# Tuning a minibinder against an acyl carrier protein

The binder in this example covers a mostly helical surface on an acyl carrier protein from Sphingobacteriaceae. Leucine, phenylalanine and methionine side chains form a nonpolar patch there, bordered by acidic residues and polar loops.

Target sequence: MELDQFVEKFAAQFEDTEMGNIHKDVNFKLLDTWDSLTAFSIQMMIEDDYNVKILPQDFKSVGTVEELFALVESKIV

Starting binder, 78 residues: GYLTPDKLAELKRIFREVRAVLARISGDPEARELRRLVERFIRADAISKAEAKRLIRRIKRAFRRHPPEAEEYYSYYQ

The binder's first and third helices close around target Leu37 and Phe40. Binder lysines pair with target Glu47 and Asp48, while the C-terminal loop lies across target Asp35, Pro56 and Phe59. All structures and binding effects described here are computed, not measured. Each candidate is made from the running best, initially the starting binder, and is compared with it.

## Ile14Asp and Lys60His

Swapped into the running best, Ile14Asp and Lys60His are predicted to impair binding. Ile14, in helix 1, rests against target Ser36, Leu37 and Phe40; aspartate hydrogen-bonds to Ser36 but leaves Phe40. In helix 3, His60 trades the lysine's contacts with target Leu37 and Thr38 for a hydrogen bond to Asp35. Binder Val18 and Ile59 also lose target Leu37, suggesting a loosened nonpolar core, though either mutation could be responsible. Neither is kept.

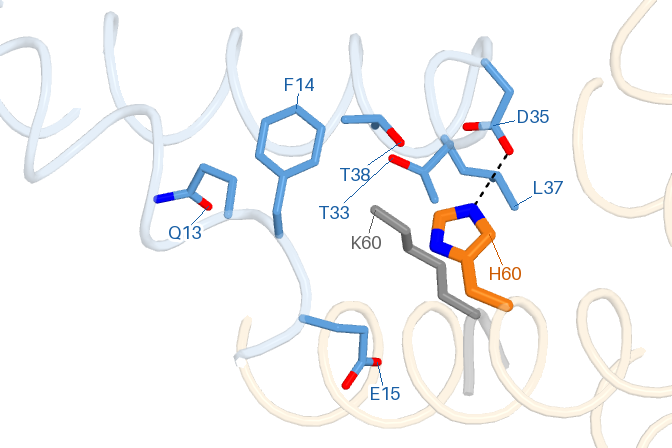
Lys60His near target Asp35, Leu37 and Thr38, with the old side chain gray, the new one orange and target residues blue. Each close-up shows one of several predicted models, with close polar atoms joined by dashes; the text follows the consensus of the predictions, so the two can differ.

## Glu10Lys and Leu11Val

For Glu10Lys with Leu11Val, the computed verdict is strongly unfavorable. Both original helix 1 residues lean on target Phe40. The candidate cannot be placed reliably on the target, so its contacts are unknown, and the charge reversal cannot be separated from the shortened side chain. Both mutations are discarded.

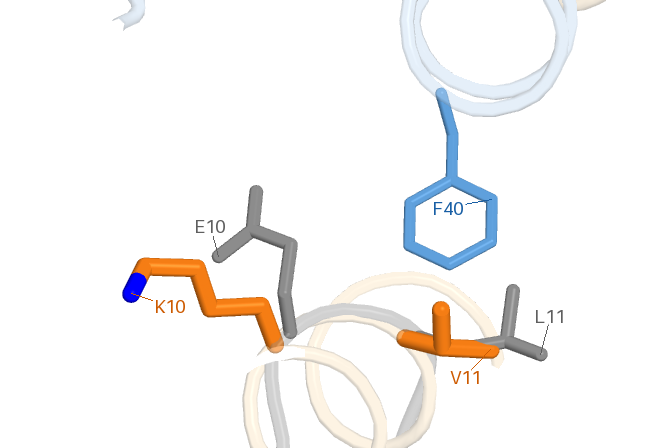
Glu10Lys and Leu11Val beside target Phe40, with the candidate laid onto the earlier design's pose.

## Ile14Leu and Lys53Ala

The predicted affinity of the Ile14Leu, Lys53Ala candidate is roughly maintained. Leucine meets target Ser36, Leu37 and Phe40 as isoleucine does, consistent with their similar size and nonpolar character. Alanine gives up binder Lys53's contact with target Met44 and its salt bridge to Asp48. New contacts elsewhere, such as binder Phe63 against target Leu37, may compensate. The running best stands.

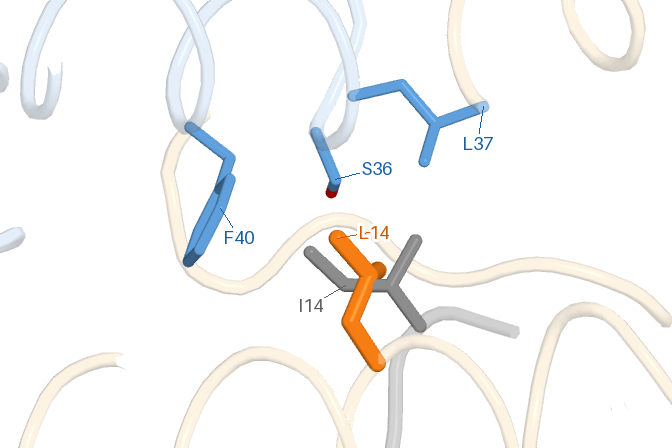
Ile14Leu among target Ser36, Leu37 and Phe40.

## Arg64Leu

With Arg64Leu in place, the binder is expected to match the running best. Leucine preserves this helix 3 position's contact with target Glu15, but cannot hydrogen-bond to Thr17. That bond apparently contributes little, as is common where water competes for polar groups. Arginine stays.

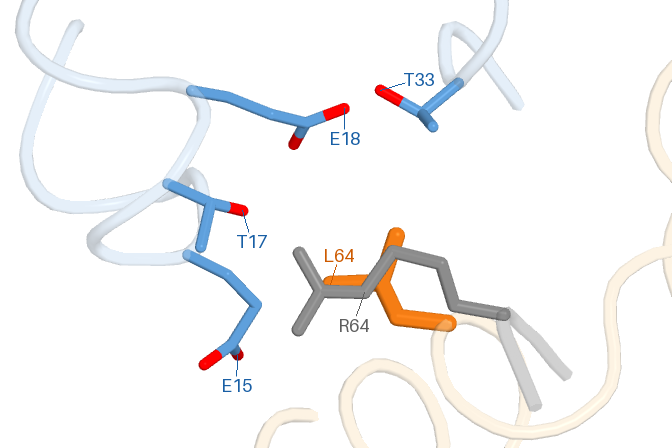
Arg64Leu near target Glu15, Thr17, Glu18 and Thr33.

## Lys49Gln and Arg64Asn

The modelled effect of Lys49Gln with Arg64Asn on binding is detrimental. Neutral glutamine loses the helix 3 lysine's salt bridge to target Asp48, while the short asparagine leaves target Thr17 and only grazes Glu15. Since position 64 tolerates leucine, the salt bridge is a plausible cause, but the diminished Glu15 contact may also matter. The pair is dropped.

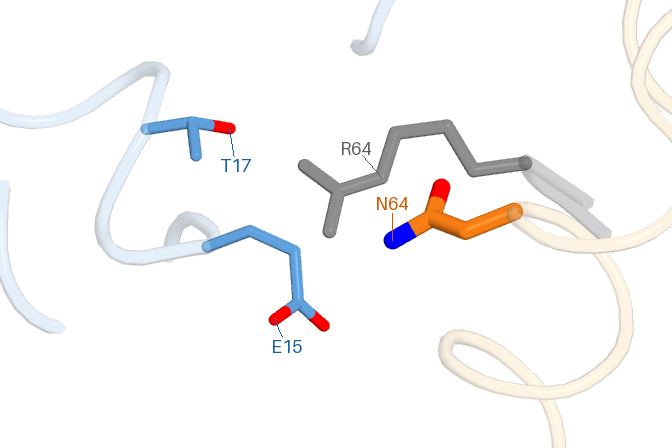
Arg64Asn with target Glu15 and Thr17.

## Arg57Leu and Ser75Gly

Introduced together, Arg57Leu and Ser75Gly leave predicted binding essentially unaltered. Arg57, in helix 3, only brushes target Glu15, and leucine finds no lasting partner. Ser75, in the terminal loop, skims target Trp34, Asp35 and Ser36, whereas glycine skims just Ser36. There seems to be little to lose in either original contact. Neither mutation is adopted.

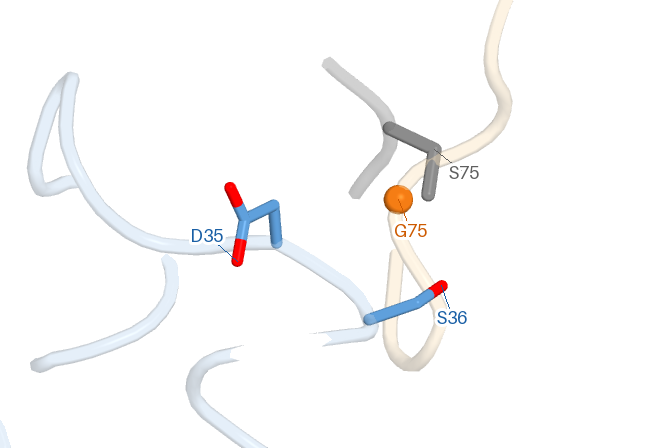
Ser75Gly beside target Asp35 and Ser36.

## Ile56Leu

For Ile56Leu, the predicted binding verdict is unfavorable. Either side chain reaches from helix 3 to target Leu37 and Phe40, but with leucine present, binder Phe15 and Val18 no longer touch Leu37. Moving the side chain's branch point may disturb how the helices fit around that residue, even though size and polarity hardly change. Isoleucine is retained.

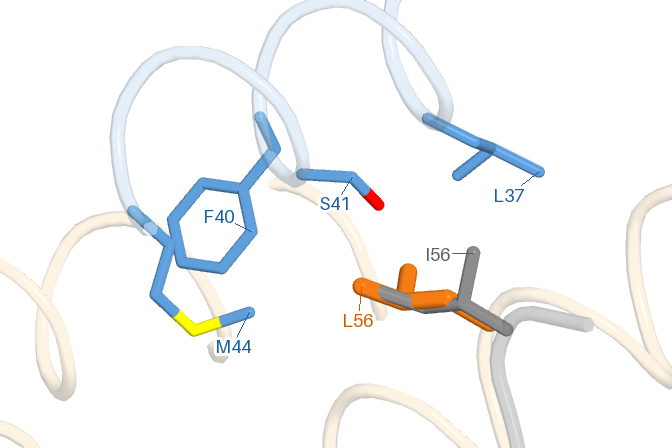
Ile56Leu facing target Leu37, Phe40, Ser41 and Met44.

## Gln78Asn

The Gln78Asn candidate's computed affinity increases. Glutamine, the binder's last residue, makes only glancing contact with target Trp34, whereas asparagine forms a hydrogen bond to it. Both carry an amide, so the benefit probably comes from geometry, with the shorter side chain positioning the residue better. This candidate becomes the running best.

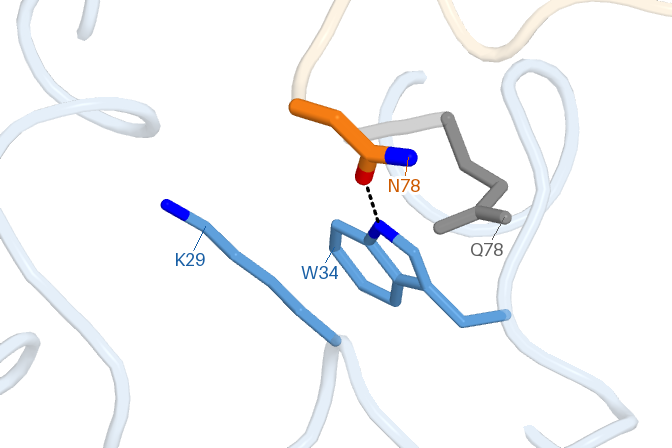
Gln78Asn near target Lys29 and Trp34, with the old binder laid onto the new pose.

## Glu10Lys

With Glu10Lys alone, the binder is predicted to underperform the running best. There, Glu10 lies against target Phe40 and hydrogen-bonds to Gln43; lysine keeps only the Phe40 contact. The lost bond or the added positive charge may be the cost. This mutation could explain part of the earlier, larger drop with Leu11Val, and it is not kept.

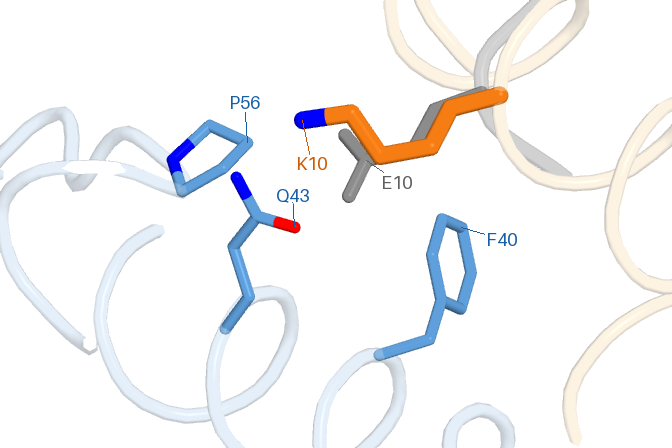
Glu10Lys with target Phe40, Gln43 and Pro56.

## Ile14His

The effect of Ile14His on predicted binding is severely detrimental. Histidine still touches target Phe40 but abandons Ser36 and Leu37. Binder Lys60 also loses target Gln13 and Leu37, and a salt bridge from binder Asp6 to target Lys53 disappears. A flat, polar ring seems a poor substitute for an aliphatic side chain here. Ile14 remains.

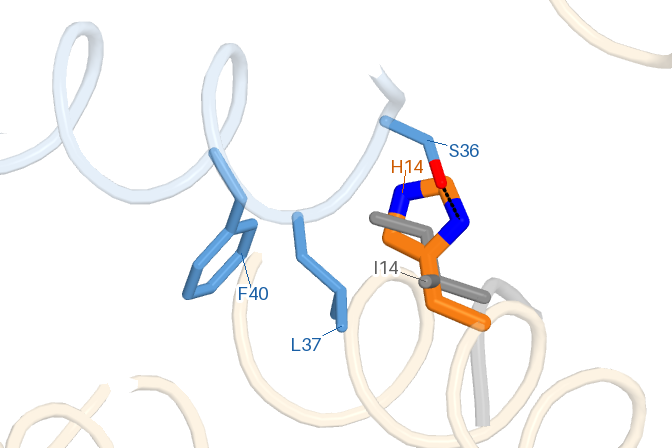
Ile14His among target Ser36, Leu37 and Phe40.

## Asp6Glu and Ser75Arg

Placed in the running best, Asp6Glu and Ser75Arg weaken modelled binding. Glutamate retains the charge of Asp6, in helix 1, yet loses the salt bridge to target Lys53, suggesting that reach matters as well. Arg75 makes no stable contact where serine lightly touches target Trp34 and Ser36. Either mutation may contribute, and both are set aside.

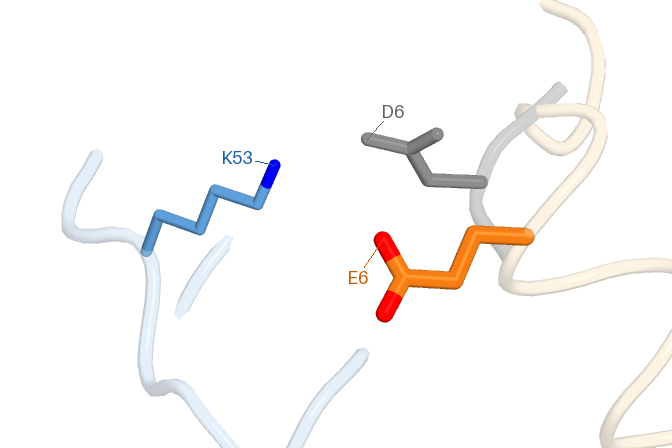
Asp6Glu with target Lys53.

## Lys7Leu and Ser75Asn

For Lys7Leu with Ser75Asn, the computed verdict is favorable. Leucine, in helix 1, gives up a salt bridge to target Glu47 but fits against Phe40, Gln43 and Glu47. Asn75 turns a marginal loop position into one that touches target Asp35 and hydrogen-bonds to Ser36. Closer packing and a better anchored loop are both plausible benefits, and their shares are unresolved. Both mutations join Gln78Asn in the running best.

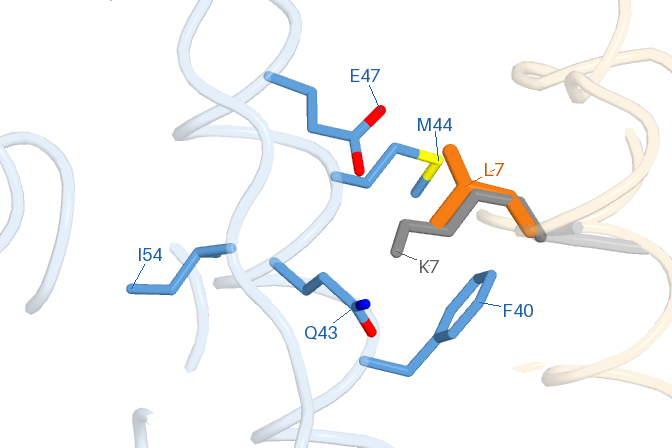
Lys7Leu near target Phe40, Gln43, Met44 and Glu47.

## Asp6Trp

The Asp6Trp candidate's predicted affinity decreases. Tryptophan lies against target Glu47 and Lys53 and hydrogen-bonds to Glu47, but cannot replace aspartate's salt bridge with that lysine. Neighboring binder Leu7 also loses target Gln43. The large ring's new contacts appear to be worth less than those it displaces, so Asp6 stays.

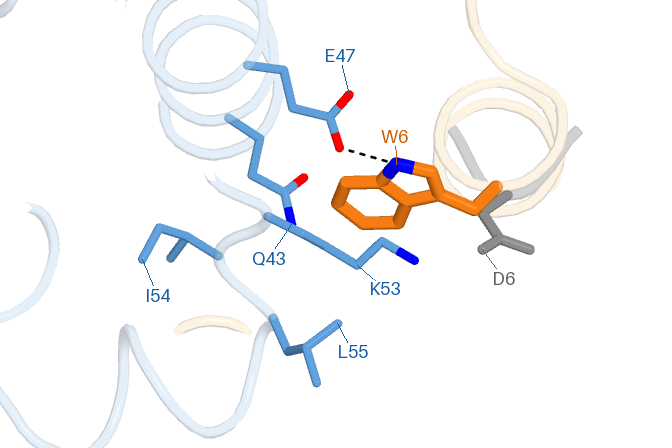
Asp6Trp near target Gln43, Glu47 and Lys53.

## Tyr73Val and Tyr74Leu

With Tyr73Val and Tyr74Leu in its terminal loop, the binder is expected to fall behind the running best. Valine loses Tyr73's contact with target Asp35. Position 74 keeps its hydrogen bond to target Ser36, which uses the backbone and needs no ring, but binder Asn75 loses its own bond to that serine. One or both tyrosines may help seat the loop, and both are retained.

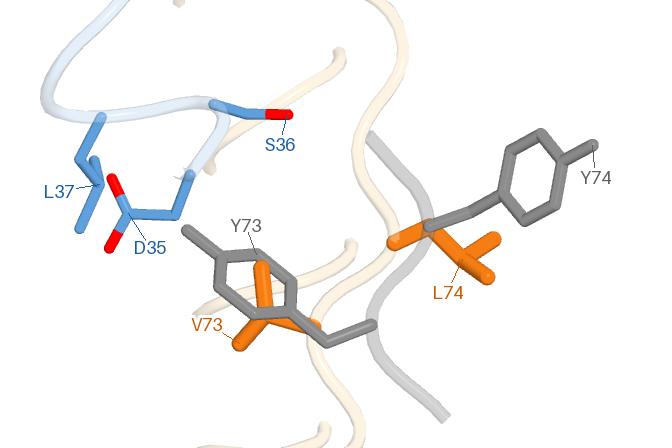
Tyr73Val and Tyr74Leu beside target Asp35, Ser36 and Leu37.

## Leu7Gln and Glu10Thr

The computed effect of Leu7Gln with Glu10Thr on binding is about neutral. Both positions stay against target Phe40, and Gln7 exchanges leucine's packing with Gln43 and Glu47 for a hydrogen bond to Glu47. In this pairing, at least, position 10 does without a negative charge, although lysine there fares poorly. The running best is unchanged.

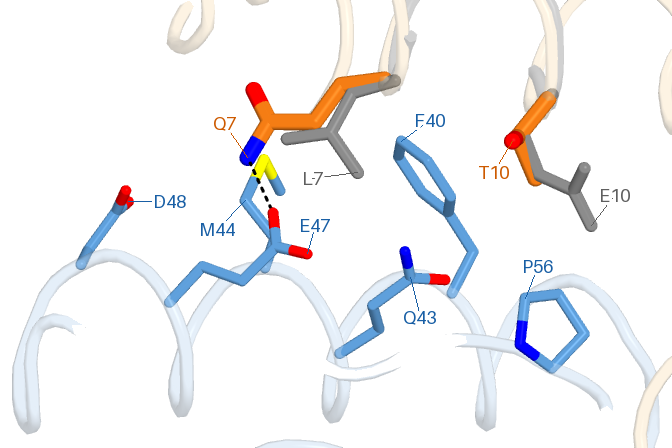
Leu7Gln and Glu10Thr near target Phe40, Gln43 and Glu47.

## Lys53Leu

Swapped into the running best, Lys53Leu does not appreciably alter predicted binding. Binder Lys53 here touches target Met44 without the starting design's salt bridge to Asp48. Leucine preserves the methionine contact, plausibly standing in for the lysine's hydrocarbon stem. The mutation is not carried forward.

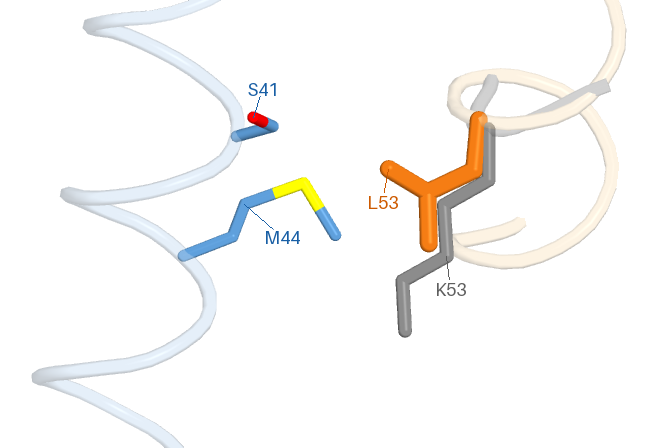
Binder mutation Lys53Leu beside target Ser41 and Met44.

## Ile14Asp

For Ile14Asp alone, the predicted verdict is strongly unfavorable. Aspartate hydrogen-bonds to target Ser36 and touches Phe40, but loses Leu37; binder Asn78 also lets go of target Trp34. A hydrogen bond probably cannot repay the cost of stripping water from a carboxylate beside nonpolar groups. The drop exceeds that seen with Lys60His, though the parent designs differ. Isoleucine stays.

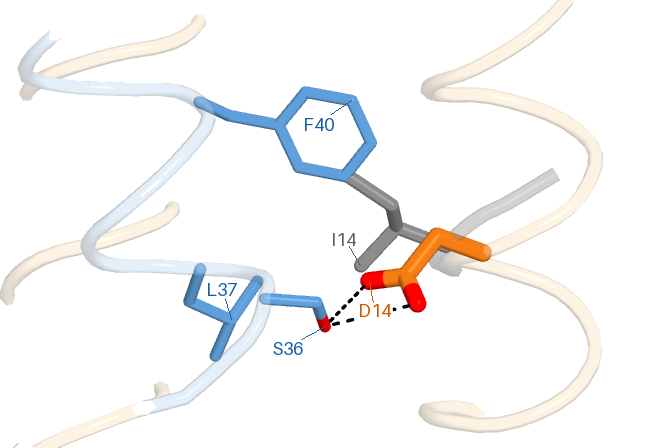
Ile14Asp among target Ser36, Leu37 and Phe40.

## Asn75Arg

The Asn75Arg candidate's modelled affinity falls. Arginine loses asparagine's contact with target Asp35 and hydrogen bond to Ser36, and again finds no stable partner despite the acidic residue nearby. Binder Tyr77 also parts from target Gln43, Pro56 and Phe59, suggesting that the long side chain unsettles the loop. Asn75 is kept.

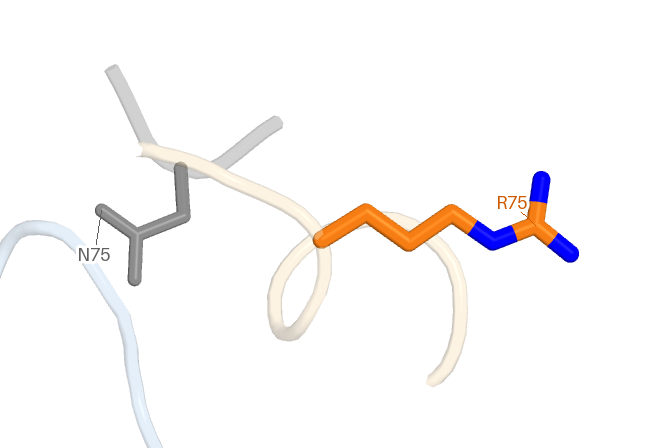
Asn75Arg, with the old binder laid onto the new pose and no target residue close enough to draw.

## The final design

The overall best carries Lys7Leu, Ser75Asn and Gln78Asn. It is predicted to bind far better than the starting binder, and its interface is modelled with confidence.

Final sequence: GYLTPDLLAELKRIFREVRAVLARISGDPEARELRRLVERFIRADAISKAEAKRLIRRIKRAFRRHPPEAEEYYNYYN

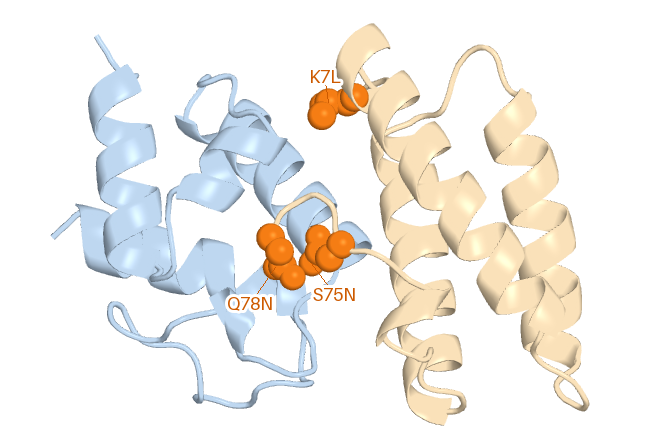
The final complex, with the target pale blue, the binder pale orange and the side chains from Lys7Leu, Ser75Asn and Gln78Asn as orange spheres.

## What this target wants from a binder

The predictions favor a closely fitted nonpolar core around target Leu37 and Phe40, supplied by binder Leu11, Ile14, Phe15, Val18, Ile56 and Ile59. Position 14 suits isoleucine or, apparently, leucine, while position 56 prefers isoleucine. Nearby, position 7 works with leucine, or with glutamine alongside Thr10.

Around that core, the predictions favor well-placed polar groups. Binder Asp6 pairs with target Lys53, and binder Lys49 probably helps through target Asp48. In the terminal loop, short amides at positions 75 and 78 reach target Ser36 and Trp34, with the tyrosines best left in place. Binder positions 53, 57 and 64 are more permissive, each tolerating leucine.

The changes to avoid, on these predictions, are aspartate or histidine at position 14 above all, along with lysine at 10 (especially with valine at 11), tryptophan at 6 and arginine at 75.